Client: The target is D,D-heptose 1,7-bisphosphate phosphatase, a bacterial enzyme.
Target sequence: MKKQREILKTLNIDKTWTLFLDRDGVINRKIDGDYVRNWQQFEFLPKVLEALEILNNIFGKIIIVTNQRGIGRGLMTEKDLLDIHSNVLNILSDKKIKIDKIYYCPHDYEKEDCICRKPKIGMALQAKKDFPDIDFKKSIMVGDSISDIEFGNNASMISILIDESNSDIKSLYEFAILIKNKT
Starting binder, a 67-residue minibinder: RSEEEEQAFFDAFAAYYNAFLEGGNSEEFKKIFDANEAIEFFEEYHGDYDSPEELFEAFLESERKKR

Predicted starting complex, target first:
């Protein structure tokens, strides 16, 4: 389906735009039936660092929004997650890639209600509170799942699905190349 | 308000917004209300209200009057 590529061609993306990214399946490889619980289990997907370098030069802000139900299930701790993210940010900093903030939902929806688990938009609302210059109508949400698309739509962002089989954009790197080549 | 109290106030306001968005008429909601304006209203007016519910109702009324 080529509809997403056509939408992207119409956009004049610059430093006033914000990029929202899912983590699992966009930045790092998912673990089938499980969670990335520690740094040793975290693996960047192919060419993600190259993609982030490109995107960081184009977008004014890059925000990560990730559902992390493993915490609420007691399978990992918040400290475990923060350790993973510290390692990610150190690697990105060495390449001069800035992630403005990582938001996560730690809740187990079987135990409690929350507003932060995608497709609910609590993490997007918090991001705009923290960064008042964010304009959702100048924002793109990139994810690999329907809940990411619904999250972006619910927040009035442009939603982009990346997927090997069911999308005309197959990876974050492919997305980055499309954005870069619009000049 | 302390930072902790403001965050709790914001969380409750955001919960009203998410619940309203989920109320089955999200397409119609998006035509009238948008998340940018909701957060801008919170930042401008939260100090004028004692309850997040009253703030959210004021936001809805403000947006309806624009159209």
Every structure here is a computed model, and every rise or fall in binding is a forecast, not a laboratory result.

Take K30W first. Lys30 sits on the binder's helix 2 and lies against the target's Asn154. Does this swap leave the target bound more firmly than the parent sequence, the best design so far, does?

Consultant: No, the prediction is much less firmly. Trp30 settles into no lasting contact with the target, and the binder's Glu22 also loses its contact with the target's Lys120. The likely reason is that tryptophan gives up lysine's long, charged chain among polar target residues. The parent sequence stays as it was.

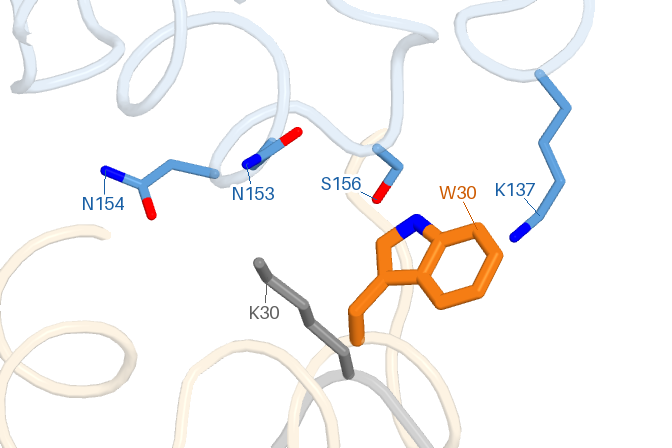
Close-up of K30W, with the old side chain in gray, the new one in orange, and the target's Lys137, Asn153, Asn154 and Ser156 in blue. Each close-up shows one of several predicted models, with close polar atoms joined by dashes; the text counts only contacts that most of the models share.

Client: Rate D34S as a modification to the binder's binding. Asp34 is in the loop before helix 3, where it makes only slight contact with the target's Lys137.

Consultant: Neutral, most likely. Ser34 makes no lasting contact with the target, yet the design is expected to bind about as well as before. Serine has no charge to offer a lysine, but the contact it replaces was faint, so there was probably little to lose. The swap is not carried forward.

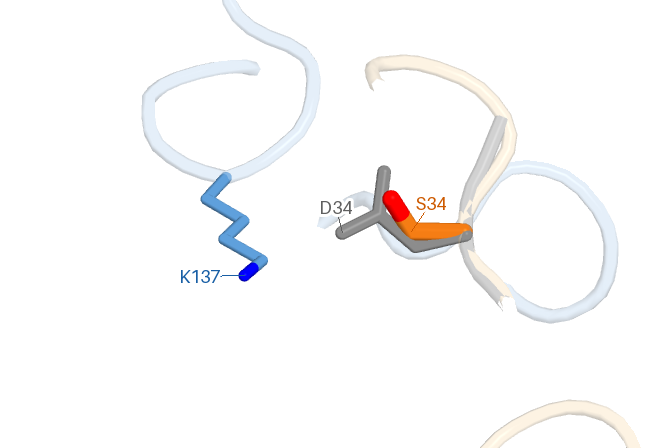
Close-up of D34S, showing the old and new side chains beside the target's Lys137.

Client: What's the binding verdict on I39W? Ile39, on helix 3, nestles against the target's Leu125 and Lys128.

Consultant: Unfavorable: much weaker binding is predicted. The model can't place this design on the target with any certainty, so there are no new contacts to read. Tryptophan is far larger than isoleucine, and the likeliest problem is that it doesn't fit in the space between binder and target. Ile39 stays.

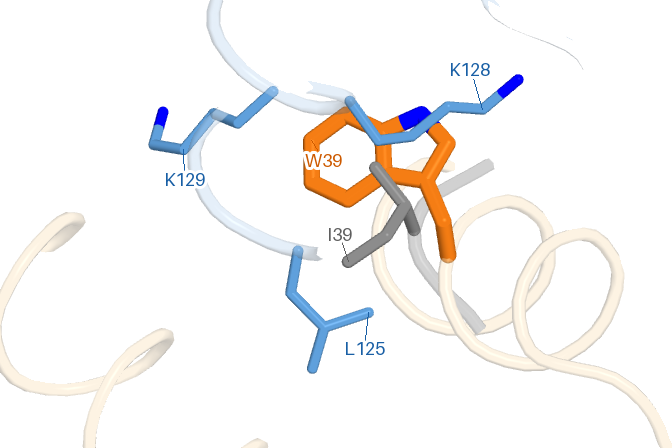
Close-up of I39W, with the target's Leu125, Lys128 and Lys129 drawn around the old and new side chains.

Client: Help me understand the effect of Q7L on how well the binder recognises the target. Gln7, on helix 1, hydrogen-bonds to the target's Gln126.

Consultant: Recognition is predicted to suffer badly, and the placement of the binder becomes uncertain. Leucine is close to glutamine in size but can't hydrogen-bond through its side chain, so the target's Gln126 probably loses its polar partner. Gln7 stays in the parent sequence.

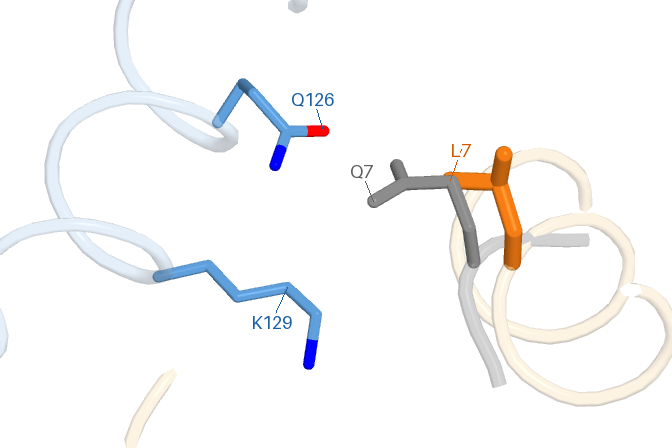
Close-up of Q7L, with the target's Gln126 and Lys129 drawn.

Client: What's E43L likely to do to binding? Glu43, on helix 3, forms a salt bridge with the target's Lys129.

Consultant: Likely enhance it, by the prediction. Leu43 gives up the salt bridge and rests against the target's Pro132 instead, while the binder's Asn18 gains a contact with the target's Lys120. A nonpolar side chain suits a proline, which may outweigh the lost charge pair, particularly as the binder's Glu6 also pairs with Lys129 in the starting model. The parent sequence now carries E43L.

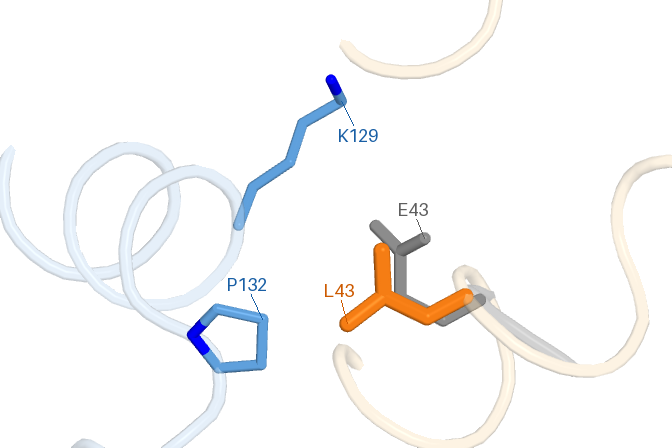
Close-up of E43L, with the target's Lys129 and Pro132 drawn.

Client: On to E40D. Glu40, on helix 3, lies along the target's Lys128 and forms a salt bridge with it. Does the shorter acid bind more firmly than the parent sequence?

Consultant: No, just about as firmly, according to the prediction. Asp40 keeps the salt bridge with Lys128 but loses the broader contact along its chain. The negative charge is probably what counts most here, and both residues supply it. The parent sequence keeps Glu40.

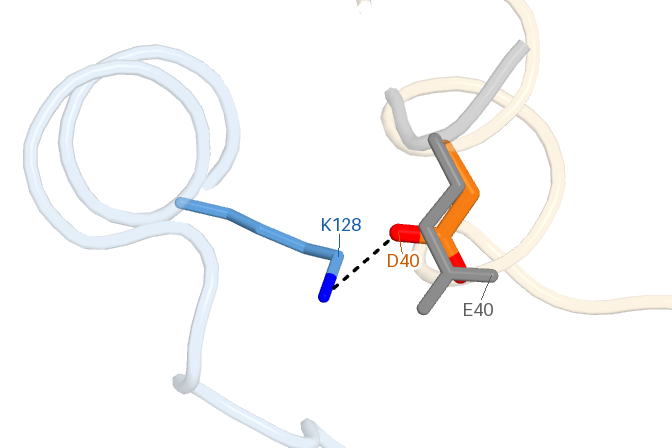
Close-up of E40D, with the target's Lys128 drawn.

Client: Rate F10M as a modification to the binder's binding. Phe10, on helix 1, presses against the target's Leu125, Gln126 and Lys129.

Consultant: Harmful, most likely, and by a wide margin. Met10 still meets Leu125 and Lys129 but not Gln126. Elsewhere, the binder's Asp11 and Ala35 pick up contacts with the target's Ile115 and Ala155, while Asn18 loses Ile115 and Leu43 loses Pro132. Methionine is nonpolar too, so the missing ring is a plausible cause. Phe10 stays.

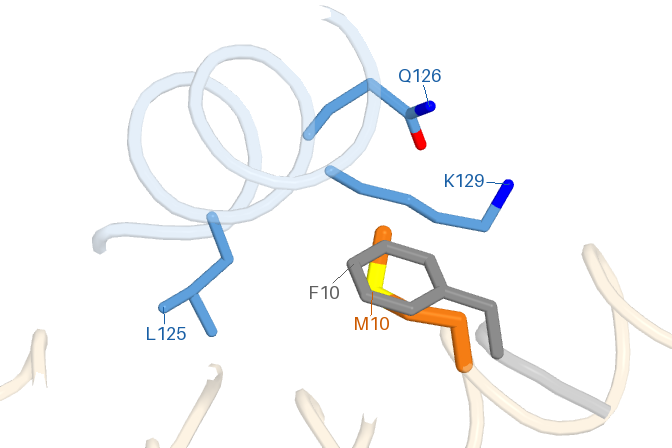
Close-up of F10M, with the target's Leu125, Gln126 and Lys129 drawn.

Client: What's the binding verdict on L21M? Leu21, near the end of helix 1, sits against the target's Ile121.

Consultant: Favorable: stronger binding is predicted. The contacts don't explain it. Met21 has no lasting contact with the target, and the binder's Tyr17 and Asn18 lose theirs with the target's Ile121 and Lys120. Methionine is more flexible than leucine, but whether that helps here is unclear. L21M joins E43L in the parent sequence.

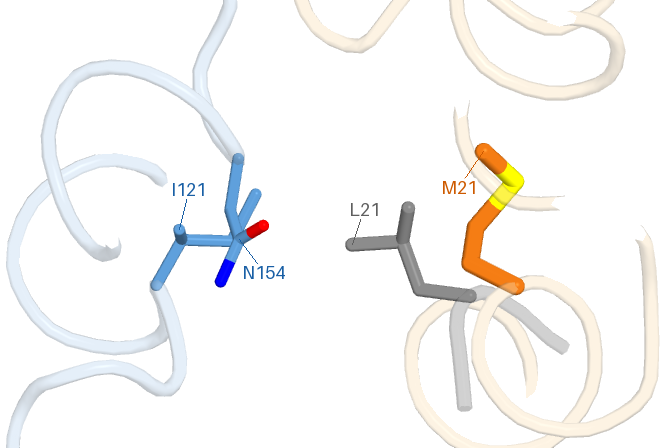
Close-up of L21M, with the target's Ile121 and Asn154 drawn.

Client: How does F33A affect how well the binder recognises the target? Phe33 is in the loop before helix 3 and has no lasting contact with the target.

Consultant: Recognition is predicted to suffer severely, and the binder no longer has a dependable placement. Since Phe33 doesn't work at the interface, its role is probably internal: a large nonpolar side chain may help hold the binder's own fold together, and alanine leaves most of that bulk out. Phe33 stays.

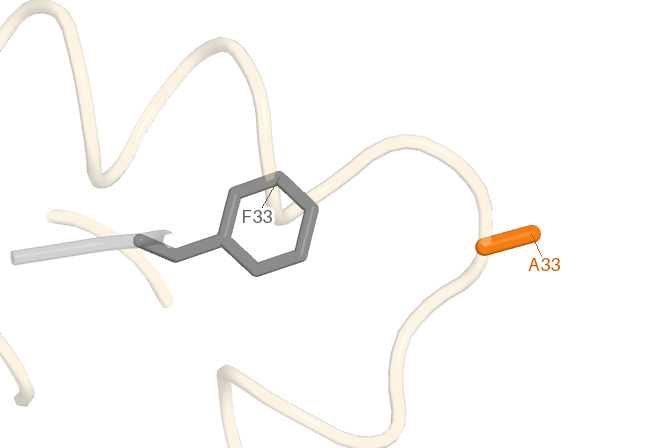
Close-up of F33A, with the variant laid onto the earlier design's pose and no target residue near enough to be drawn.

Client: What are E22R, A35S, N36G and F42M, made together, likely to do to binding? In the parent sequence, Glu22 on helix 1 forms a salt bridge with the target's Lys120. The other three are on helix 3. Ala35 meets the target's Phe136, and Phe42 meets Lys129. Asn36 touches Lys128, Asp135 and Phe136, hydrogen-bonding to Asp135 and to the backbone of Phe136.

Consultant: Likely diminish it, and greatly. The model finds no reliable placement for the combination. E22R would set a positive charge near a lysine, and N36G removes a side chain that makes two hydrogen bonds. Either could plausibly hurt, but the four swaps can't be separated. None is kept.

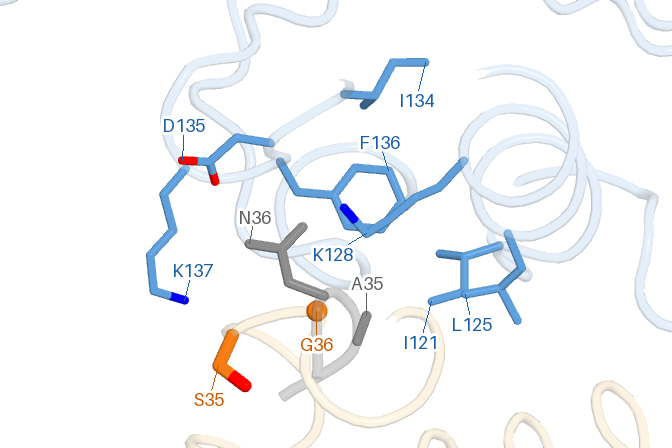
Close-up of N36G and A35S, with the variant laid onto the earlier design's pose and the target's Ile121, Leu125, Lys128, Ile134, Asp135, Phe136 and Lys137 drawn.

Client: Next, F10Q, A15Y, N36Y and E40Y together. Phe10, Asn36 and Glu40 have the contacts already described, and Ala15, on helix 1, just reaches the target's Ile115. Is the target held more firmly than by the parent sequence?

Consultant: No, much less firmly, by the prediction, and again the placement is uncertain. The set puts a polar side chain where Phe10 met a largely nonpolar patch, removes Glu40's charge and adds three bulky tyrosines. Crowding and lost pairing are both plausible, but no single swap can be blamed. The parent sequence is unchanged.

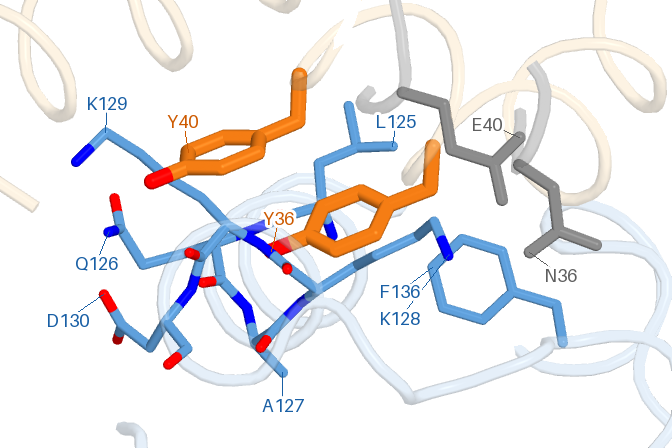
Close-up of N36Y and E40Y, with the variant laid onto the earlier design's pose and the target's Leu125, Gln126, Ala127, Lys128, Lys129, Asp130 and Phe136 drawn.

Client: Rate Y16F, N18S, I39V and E63M, made together, as a modification to the binder's binding. Tyr16 on helix 1 and Glu63 on helix 4 have no lasting target contact. Asn18 sits against the target's Ile115, and Ile39 against Leu125 and Lys128.

Consultant: Beneficial, most likely. Ser18 keeps the contact with Ile115, and Val39 keeps both of its predecessor's contacts while adding the target's Lys129. Phe16 and Met63 still don't touch the target. Valine is a slightly smaller relative of isoleucine, so it plausibly fits the same space, but the gain belongs to the group. All four swaps enter the parent sequence.

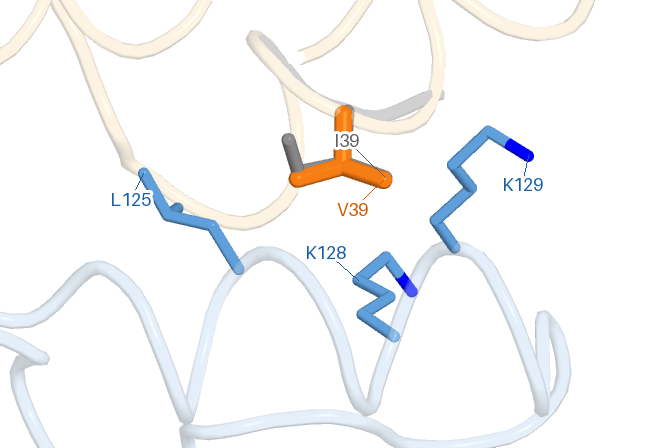
Close-up of I39V, with the target's Leu125, Lys128 and Lys129 drawn.

Client: What's the binding verdict on Q7A, F10W, Y17S and N36Q together? Gln7, Phe10 and Asn36 keep their earlier roles, and Tyr17, on helix 1, only grazes the target's Ile121 and Leu125.

Consultant: Unfavorable: much weaker binding is predicted, with no trustworthy placement. Q7A removes the group that hydrogen-bonds to the target's Gln126, which may contribute. N36Q keeps the amide but lengthens the chain, and its own effect can't be isolated. The parent sequence stands.

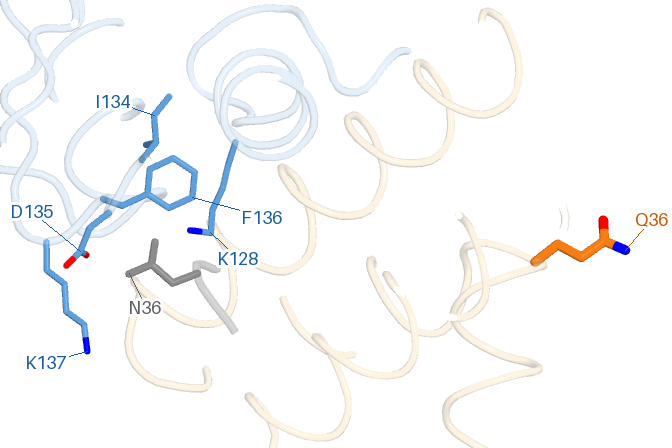
Close-up of N36Q, with the variant laid onto the earlier design's pose and the target's Lys128, Ile134, Asp135, Phe136 and Lys137 drawn.

Client: How do F10Y, Y17M, K30L and A35G together affect recognition of the target? Lys30 now hydrogen-bonds to the backbone of the target's Asn153 as well as lying against Asn154. Phe10, Tyr17 and Ala35 are as before.

Consultant: Recognition is predicted to suffer greatly. Tyr10 keeps only Lys129, Leu30 has no lasting contact, and Gly35 has just a faint hold on Leu125, Lys128 and Phe136. Met17 does gain a contact with Leu125. Leucine can't replace lysine's hydrogen bond, one plausible part of the loss, though the swaps came as a set. None is adopted.

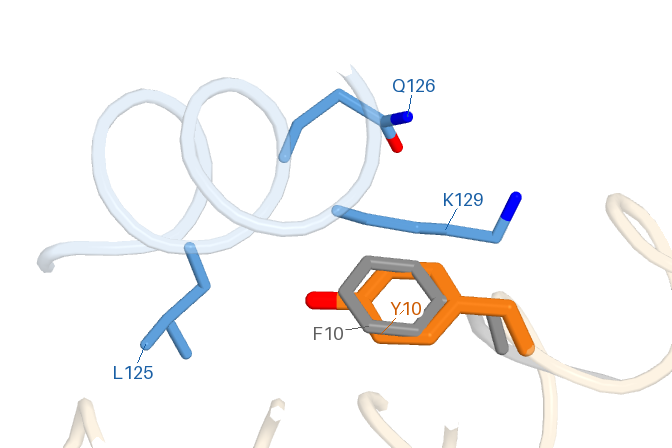
Close-up of F10Y, with the target's Leu125, Gln126 and Lys129 drawn.

Client: What are F10Y, A15Y, S18E and L43I together likely to do to binding? Ser18 rests against the target's Ile115 and Leu43 against Pro132, while Phe10 and Ala15 keep the contacts already given.

Consultant: Likely diminish it, by a large margin, with the binder's placement left unsettled. S18E would bring a charge to a nonpolar isoleucine, and A15Y adds much bulk near the same residue. Either may contribute, but the prediction doesn't apportion the harm. The parent sequence is unchanged.

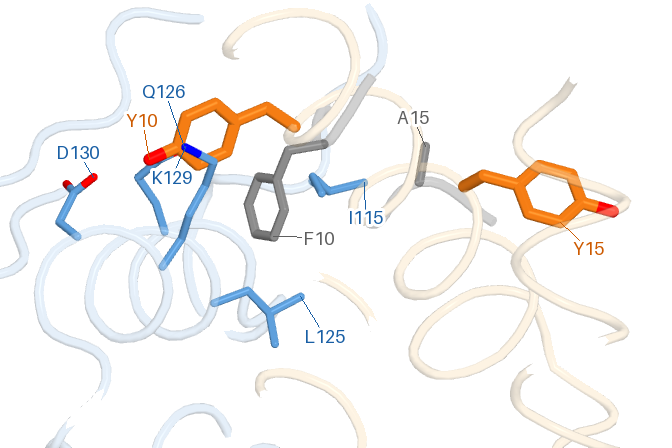
Close-up of F10Y and A15Y, with the variant laid onto the earlier design's pose and the target's Ile115, Leu125, Gln126, Lys129 and Asp130 drawn.

Client: And E22L alone? Glu22 forms its salt bridge with the target's Lys120. Does leucine bind more firmly than the parent sequence?

Consultant: No, less firmly, the prediction says. Leu22 keeps only a slight touch on Lys120, and the binder's Val39 loses its contact with Lys129. Leucine has no charge to pair with a lysine, which probably accounts for at least part of the drop. Glu22 stays.

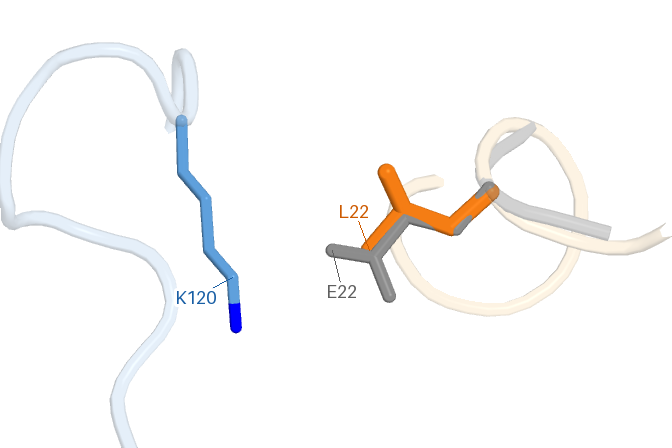
Close-up of E22L, with the target's Lys120 drawn.

Client: Which design comes out best overall?

Consultant: The parent sequence as it now stands, with Y16F, N18S, L21M, I39V, E43L and E63M. It is predicted to bind far better than the starting design.
Best design: RSEEEEQAFFDAFAAFYSAFMEGGNSEEFKKIFDANEAVEFFLEYHGDYDSPEELFEAFLESMRKKR

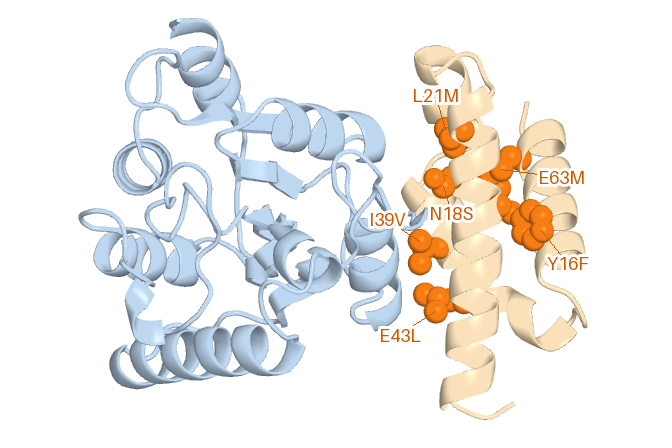
The whole final complex, with the target in pale blue, the binder in pale orange, and the side chains that differ from the start as orange spheres.

Client: What, then, does this target want from a binder?

Consultant: The predictions favor a mix of nonpolar contact and well-placed charge. On helix 1, they favor phenylalanine at 10: methionine alone does much worse, while tyrosine, tryptophan and glutamine fail only in sets. Position 7 wants a hydrogen-bonding side chain for the target's Gln126, and leucine is a poor substitute.

The target's lysines favor acids at certain positions. Glu22 suits Lys120, and at 40 either acid serves Lys128. But a salt bridge isn't always the best use of a position: at 43, leucine against Pro132 is predicted to beat glutamate paired with Lys129.

Position 39 wants a modest, branched nonpolar side chain. Isoleucine works and valine sits in an improved set, but tryptophan is to be avoided. Position 30 favors lysine over tryptophan, and leucine there also lost contact within a failed set. Asn36 has a rich network of contacts, and every set that changed it did badly, though no swap there was tested alone.

Two cautions remain. Phe33 matters without touching the target, so residues that support the fold deserve protection. And L21M is predicted to help while losing contact, so contacts alone don't settle the question.